Q: The target is a HicB-like antitoxin domain protein from Bacillota, with this sequence: MKTLSDYMKMNYRMEIVEDAEEGGFVVSFPELSGCLTCGDTKEKAIVNAIDAKRAWFEAALEAGMEINIPGAPSKDI
The starting antibody Fv is: VH: QVQLVQSGAEVKKPGASVKVSCKASGYSFTSDFISWVRQAPGQGLEWMGWIRLDYDDISYNQKLQGRVTMTTDTSTSTAYMELRSLRSDDTAVYYCARHDYLLIFAFLYWGQGTLVTVSS VL: DIVMTQSPDSLAVSLGERATINCKSSQSLYHRLMGIIRLTWYQQKPGQPPKLLIYWASTRASGVPDRFSGSGSGTDFTLTISSLQAEDVAVYYCQSQRFRGYTFGQGTKLEIK

A model of the two together, with the target as the first chain:
């Protein structure tokens, strides 16, 4: 049984996309559905994303959700 | 459980400065956003800016023309908002509010408010 | 800057009747990359801080009664109270949630007719 600390050590893929409309950057973890945030620089967006990931795991563990293991292939592509 | 406790009411003269504190407790996150929002008597809400508790990520409302400074003290989980060159129209209740990361920028938790009165 | 405009400025509605409050933004609040609508509704009763009601345009916050609902997209949004109760007397605010550009609407005062 994995804990919050265990999941936070795993290497989930992070995608960073520049937001041309609003400026700044959107950061997501594609393997963690709905886990995304933003920031006005890449560095700030990454820091925000780590906190969003922690909150996502806390919610998922409290709800008893299955959590993908990093490196699992996407079902859609 | 999340709590935001603000410093007490202040009375100031025009030209002075005021510094309002907001102490956060009841959560284990190391990095959260605190926004400051003010409300003049009988008026609506005005967003002033936000800061992370580690204060390396700050955004200010441009309308305040650089009169506001937000800082934090991470050892006490306290955010501060200082408003300089006070004018009578700065009389307001000043709130701090915390962002929920999963709700992205929704203000779920609010402080009790701090009345700042600027009288000539 | 985004301008948020509410209508009406005030309204009176009989107990048990529907109340409708409108909010219009000067720019779209849809965030294509995040897939969300960055529009939030707050309720503020006298002497209290605002309380979160609706986020992402239509999602009720925890503990908010089912009679509150939000709708709309792009620039035009609506808060609806399906059956007004006495405790719903308050000022209601919409807010844009854009990063580094937060703006509240001017507020709508809701009273019992």
């Amino acid at each position: 049984m994995k804990t919050l600390s265990d999941y936070m050590k795993m290497n989930y893929r992070m995608e960073i996309v520049e937001d041309a409309e609003e400026g700044g950057f959107v950061v997501s973890f594609p393997e963690l559905s709905g886990c995304l945030t933003c920031g006005d620089t890449k560095e700030k967006a990454i820091v925000n994303a780590i906190d969003a990931k922690r909150a996502w795991f806390e919610a998922a563990l409290e709800a008893g959700m299955e959590i993908n293991i990093p490196g699992a292939p996407s079902k859609d592509i | 459980q999340v709590q935001l406790v603000q410093s007490g009411a202040e009375v100031k003269k025009p030209g002075a400065s005021v510094k309002v504190s907001c102490k956060a407790s009841g959560y284990s996150f190391t990095s959260d956003f605190i926004s400051w929002v003010r409300q003049a008597p009988g008026q609506g809400l005005e967003w002033m800016g936000w800061i992370r508790l580690d204060y390396d990520d700050i955004s200010y409302n441009q309308k305040l023309q650089g009169r506001v400074t937000m800082t934090t003290d991470t050892s006490t989980s306290t955010a501060y908002m200082e408003l300089r060159s006070l004018r009578s129209d700065d009389t307001a209740v000043y709130y701090c509010a915390r962002h929920d990361y999963l709700l992205i920028f929704a203000f779920l938790y609010w402080g009790q408010g701090t009345l700042v009165t600027v009288s000539s | 800057d985004i301008v948020m405009t509410q209508s009406p400025d005030s309204l009176a509605v009989s107990l048990g009747e529907r109340a409708t409050i409108n909010c219009k933004s000067s720019q779209s609040l849809y965030h294509r990359l995040m897939g969300i609508i960055r529009l939030t509704w707050y309720q503020q009763k006298p002497g209290q801080p605002p309380k979160l009601l609706i986020y992402w345009a239509s999602t009720r916050a925890s503990g908010v009664p089912d009679r509150f609902s939000g709708s709309g997209s792009g620039t035009d949004f609506t808060l609806t109270i399906s059956s007004l109760q006495a405790e719903d007397v308050a000022v209601y605010y919409c807010q844009s949630q854009r990063f580094r550009g937060y703006t509240f609407g001017q507020g709508t005062k809701l009273e019992i007719k």
Where do they meet?

A: The site spans a target helix bearing Lys44, Val47, Asn48, Asp51, Ala55 and Trp56, strands bearing Asp19, Val26 and Leu36 to Gly39, and loop residues Glu22 and Asp40. These structures and outcomes are model predictions, with no binding measurements behind them. Numbering is sequential along each chain. Antibody residues carry VH or VL, and all others are the target's. The template is the best design so far.

Q: The first mutant combines VH R52K and VL R98N. VH Arg52 touches Val47, hydrogen-bonds to Asn48 and pairs with Asp51, while VL Arg98 pairs with Glu22. What happens?

A: It ranks far better and becomes the template. VH Lys52 preserves those interactions, VL Asn98 only grazes Glu22, and VH Tyr55 gains Val47. With the VL Arg100 salt bridge to Asp40 also gone, the contacts don't readily explain the gain.

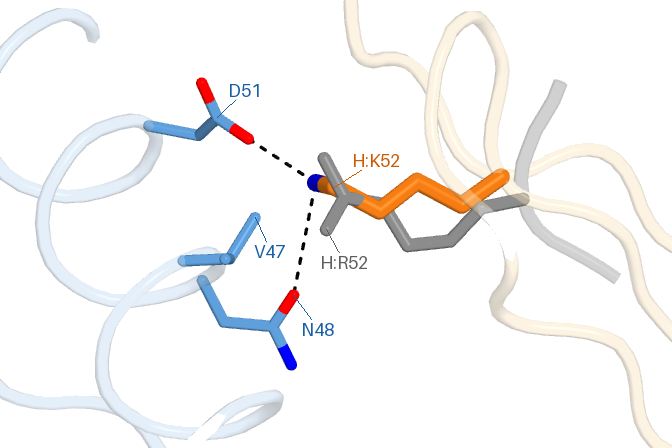
VH R52K beside Val47, Asn48 and Asp51, with old side chain gray, new orange and target residues blue. Dashes in these pictures mark polar contacts in a single prediction; the text counts only contacts that most of the models share.

Q: What about VH Y101F with VL R32M? VH Tyr101 hydrogen-bonds to Asp51 and packs against Ala52; VL Arg32 pairs with Glu21.

A: The mutant is expected to reduce affinity sharply. VH Phe101 lies against Asn48 and Asp51 without the hydrogen bond, and VL Met32 has no stable partner. The missing hydroxyl may matter, though neither replacement is isolated.

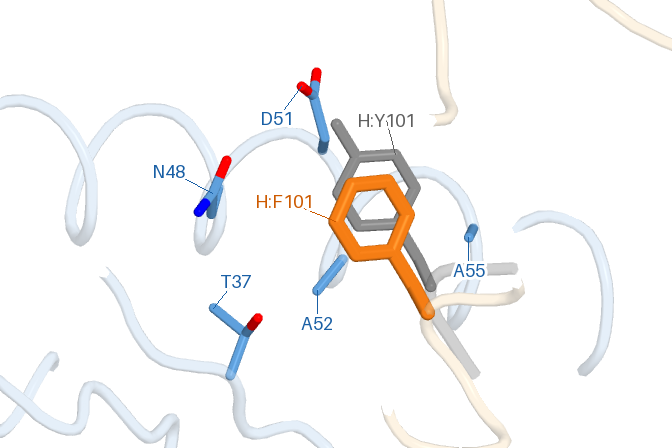
VH Y101F near Asn48, Asp51 and Ala52.

Q: And VH Y55I with VL F99T, where the rings touch Val47, and Gly23 and Asp40, respectively?

A: It ranks about level, so the template stays. VH Ile55 still covers Val47, and VL Thr99 trades packing for a backbone hydrogen bond to Glu22, perhaps an even exchange.

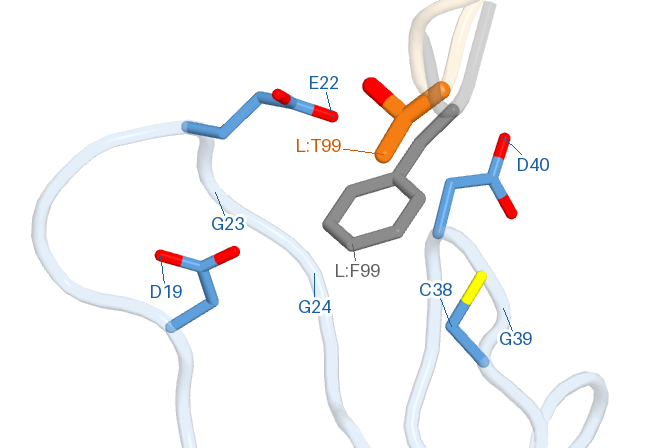
VL F99T near Glu22, Gly23 and Asp40.

Q: VH L103Y and VL I37T replace residues without steady target contacts. How do they fare?

A: They are far inferior by the score. VH Tyr103 merely brushes Gly34 and Leu36, and VL Thr37 touches nothing consistently. Contacts offer little explanation; the original residues may support their loops' shapes.

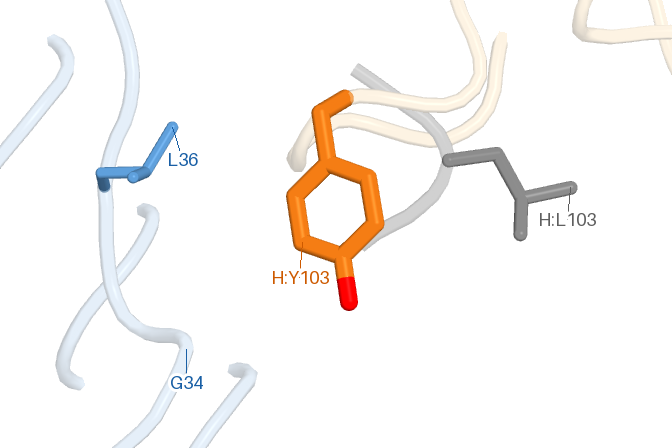
VH L103Y beside Gly34 and Leu36.

Q: VH Asp56 grazes Lys44, and VH Leu102 rests on Ala55 and Trp56. What do VH D56K and L102M do?

A: Together they are expected to hurt. VH Met102 keeps only Trp56, VH Lys56 skims Lys44 and Val47, and VH Tyr55 leaves Val47. Thinner packing and neighboring positive charges could both contribute.

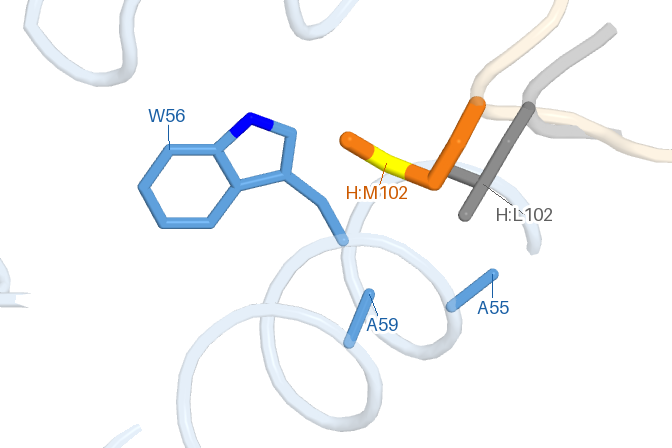
VH L102M by Ala55, Trp56 and Ala59.

Q: How about VH Y55F and Y101R, replacing the tyrosines on Val47 and on Asp51 and Ala52?

A: This mutant ranks much worse. VH Phe55 retains Val47, but VH Arg101 finds no steady partner. A complementary charge apparently cannot substitute for a well-seated ring.

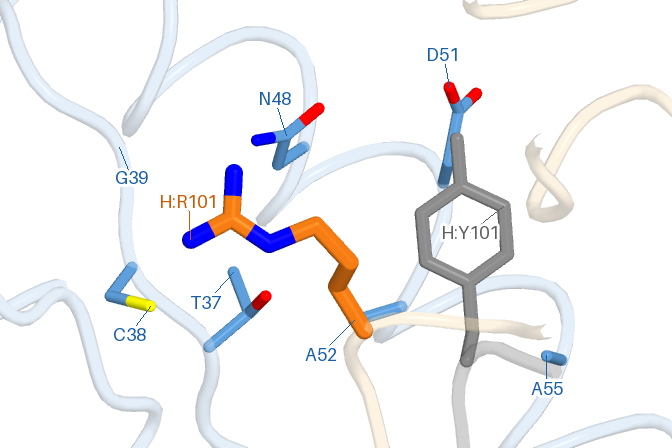
VH Y101R near Asn48, Asp51 and Ala52.

Q: Suppose VH Y101R comes with VH L102G, changing the residues on Asp51, Ala52, Ala55 and Trp56?

A: That is inferior by the score. Both make backbone hydrogen bonds to Thr37, and VH Arg101 meets Asn48. This probably fails to repay the lost packing farther along the helix.

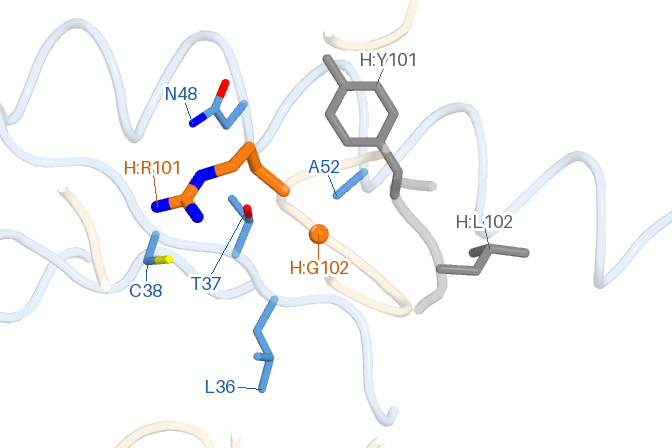
VH Y101R and L102G near Thr37 and Asn48, with the old binder overlaid on the new pose.

Q: VH Ser31 barely reaches Asp51 and Arg54, while VH Asp57 forms a salt bridge with Lys44. What of VH S31L and D57E?

A: A large drop in affinity is expected. VH Leu31 packs against Arg54, but VH Glu57 only skims Lys44 and Asn48. The salt bridge disappears despite the conserved charge, suggesting that length matters.

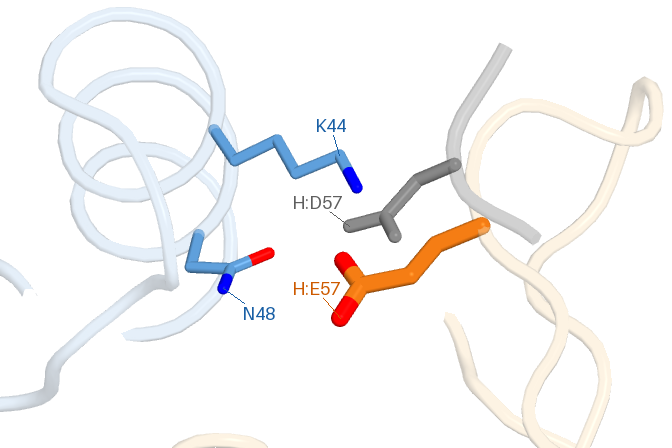
VH D57E beside Lys44 and Asn48.

Q: And VL R32S with F99I? VL Arg32 pairs with Glu21, and VL Phe99 touches Gly23 and Asp40.

A: The pair is expected to enhance affinity and joins the template. VL Ile99 makes a backbone hydrogen bond to Glu22 and packs against Glu22, Cys38, Gly39 and Asp40. Threonine made that bond too, so the wider nonpolar fit may be the advantage. VL Ser32 has no steady contact, making the Glu21 bridge look dispensable.

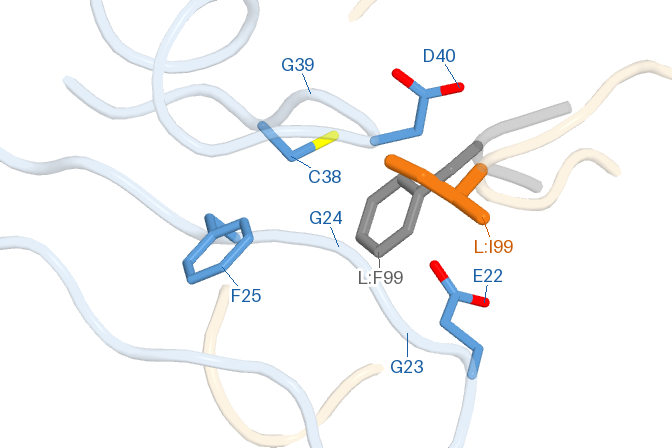
VL F99I among Glu22, Cys38, Gly39 and Asp40.

Q: VH Phe105 grazes Thr37, Cys38 and Asn48; VL Met34 covers Val26, Leu36 and Cys38. What follows from VH F105Y and VL M34L?

A: The ranking hardly moves, and the template stands. VH Tyr105 hydrogen-bonds to Thr37, while VL Leu34 rests on Val26 and Thr37. Both seem tolerated, unless their effects cancel.

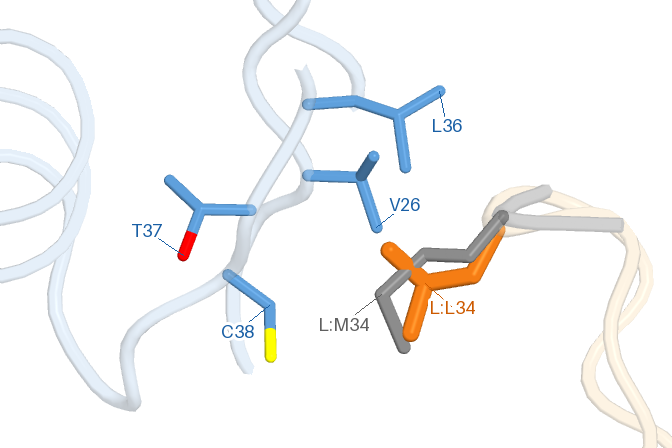
VL M34L by Val26, Leu36, Thr37 and Cys38.

Q: What about VH D57F with VL N98W, replacing Lys44's salt-bridge partner and a residue grazing Glu22?

A: They are expected to hurt badly. VH Phe57 packs against Lys44 and Val47, and VL Trp98 against Glu22. The bridge goes, as do the VH Ser31 hydrogen bond to Asp51 and VH Leu102's contact with Ala55. Added bulk seems poor compensation.

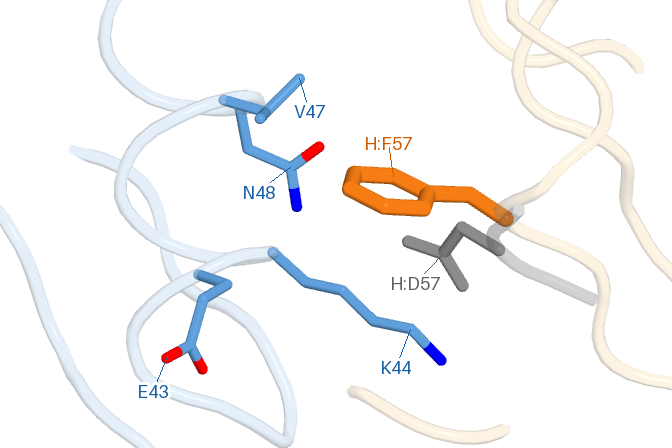
VH D57F near Lys44 and Val47.

Q: VH Tyr55 now lies on Lys44 and Val47, and VH Leu102 on Ala55 and Trp56. How do VH Y55F and L102F compare?

A: They rank far worse. VH Phe55 keeps both partners, but VH Phe102 leaves Trp56 for Asp51, Ala52 and Ala55. VH Tyr101 loses its packing on Asp51 and Ala52, possibly crowded out by the new ring.

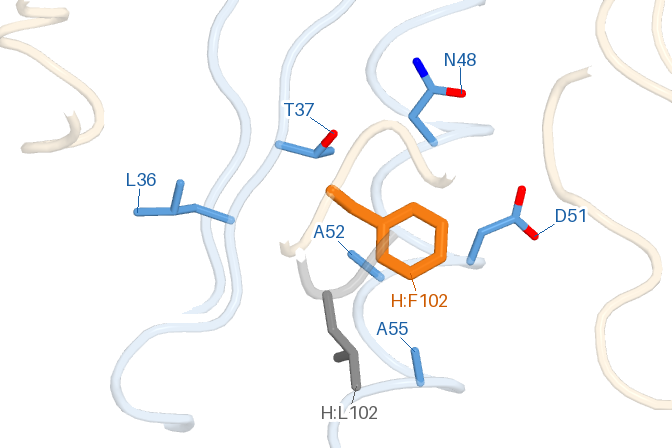
VH L102F near Asp51, Ala52 and Ala55, with the old binder overlaid on the new pose.

Q: And VH F33Y with Y101S? Both original rings touch Asn48, and VH Tyr101 also engages Asp51 and Ala52.

A: Affinity is expected to fall. VH Tyr33 adds a hydrogen bond to Asn48, but VH Ser101 makes no lasting contact and VH Ser31 loses its Asp51 bond. Serine is probably too short to stand in for tyrosine.

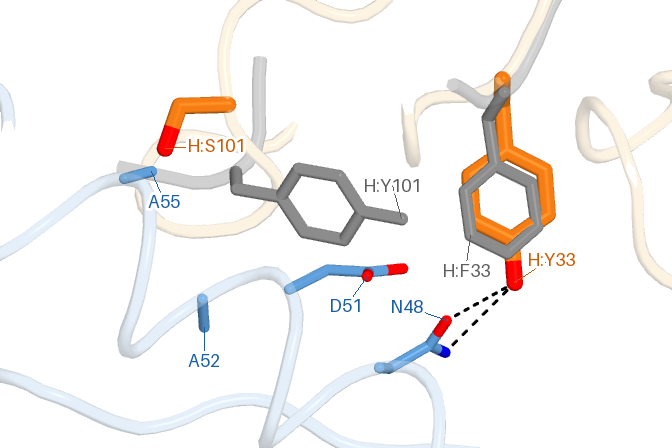
VH Y101S and F33Y near Asn48, Asp51 and Ala52.

Q: What if VH D57W, at Lys44's partner, accompanies VL M34L, over Val26, Leu36 and Cys38?

A: The mutant is greatly inferior by the score. VH Trp57 spreads over Gly39, Asp40, Lys44 and Asn48 without a salt bridge, while VL Leu34 swaps Cys38 for Thr37. That leucine seemed tolerated earlier, so tryptophan is the likelier cause.

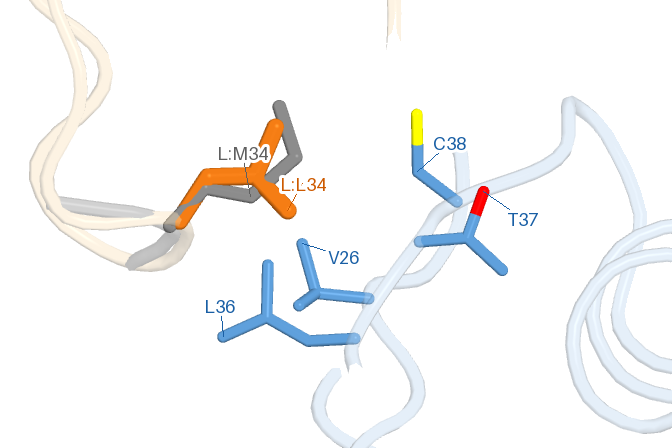
VL M34L beside Val26, Leu36, Thr37 and Cys38.

Q: How does VH Y101R do with VH F105L? The tyrosine engages Asn48, Asp51 and Ala52; the phenylalanine grazes Thr37, Cys38 and Asn48.

A: It ranks worse. Neither new residue holds a steady contact, again suggesting that the tyrosine is hard to replace.

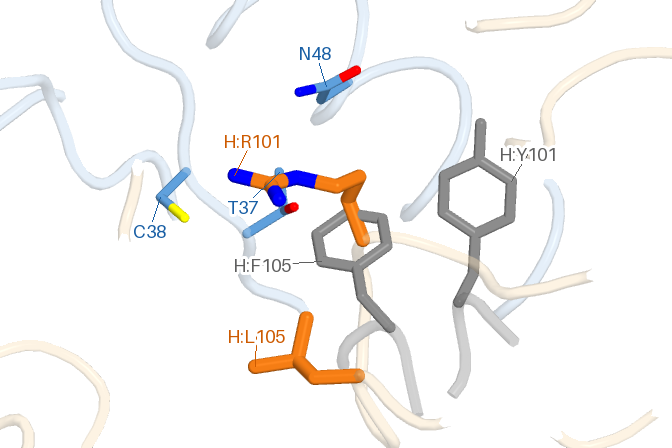
VH Y101R and F105L near Thr37, Cys38 and Asn48, with the old binder overlaid on the new pose.

Q: Which design leads overall?

A: The template carrying VH R52K and VL R32S, R98N and F99I ranks far better than the start, with a confidently predicted interface: VH: QVQLVQSGAEVKKPGASVKVSCKASGYSFTSDFISWVRQAPGQGLEWMGWIKLDYDDISYNQKLQGRVTMTTDTSTSTAYMELRSLRSDDTAVYYCARHDYLLIFAFLYWGQGTLVTVSS VL: DIVMTQSPDSLAVSLGERATINCKSSQSLYHSLMGIIRLTWYQQKPGQPPKLLIYWASTRASGVPDRFSGSGSGTDFTLTISSLQAEDVAVYYCQSQNIRGYTFGQGTKLEIK

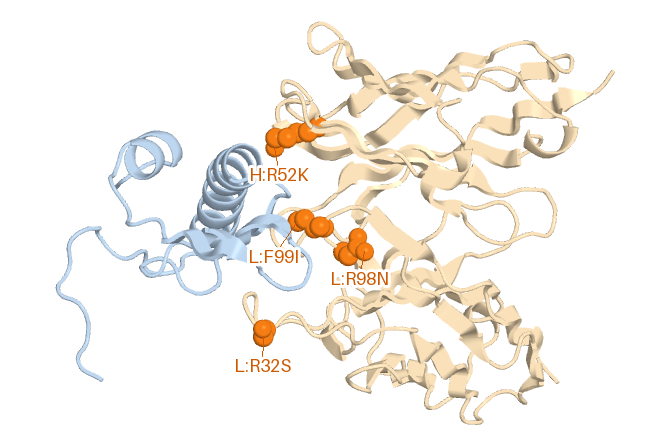
The final complex, with target pale blue, binder pale orange and changed side chains as orange spheres.

Q: What does this target want from a binder?

A: Along the helix, the predictions favor a short acid at VH 57 for Lys44, lysine at VH 52 for Asn48 and Asp51, tyrosine at VH 101 for packing and hydrogen bonding at Asp51, and leucine at VH 102 against Ala55 and Trp56. Across the strands they favor aliphatic side chains: VL Leu33 and VL Met34 over Val26, and VL Ile99 against Cys38 and Gly39. VL His31 and VL Arg38, never varied, supply polar partners for Asp19 and Glu22.

They disfavor replacing VH Tyr101, lengthening VH Asp57 or making it aromatic, and changing the fit of VH Leu102. Because the replacements all come in pairs, each preference remains an inference.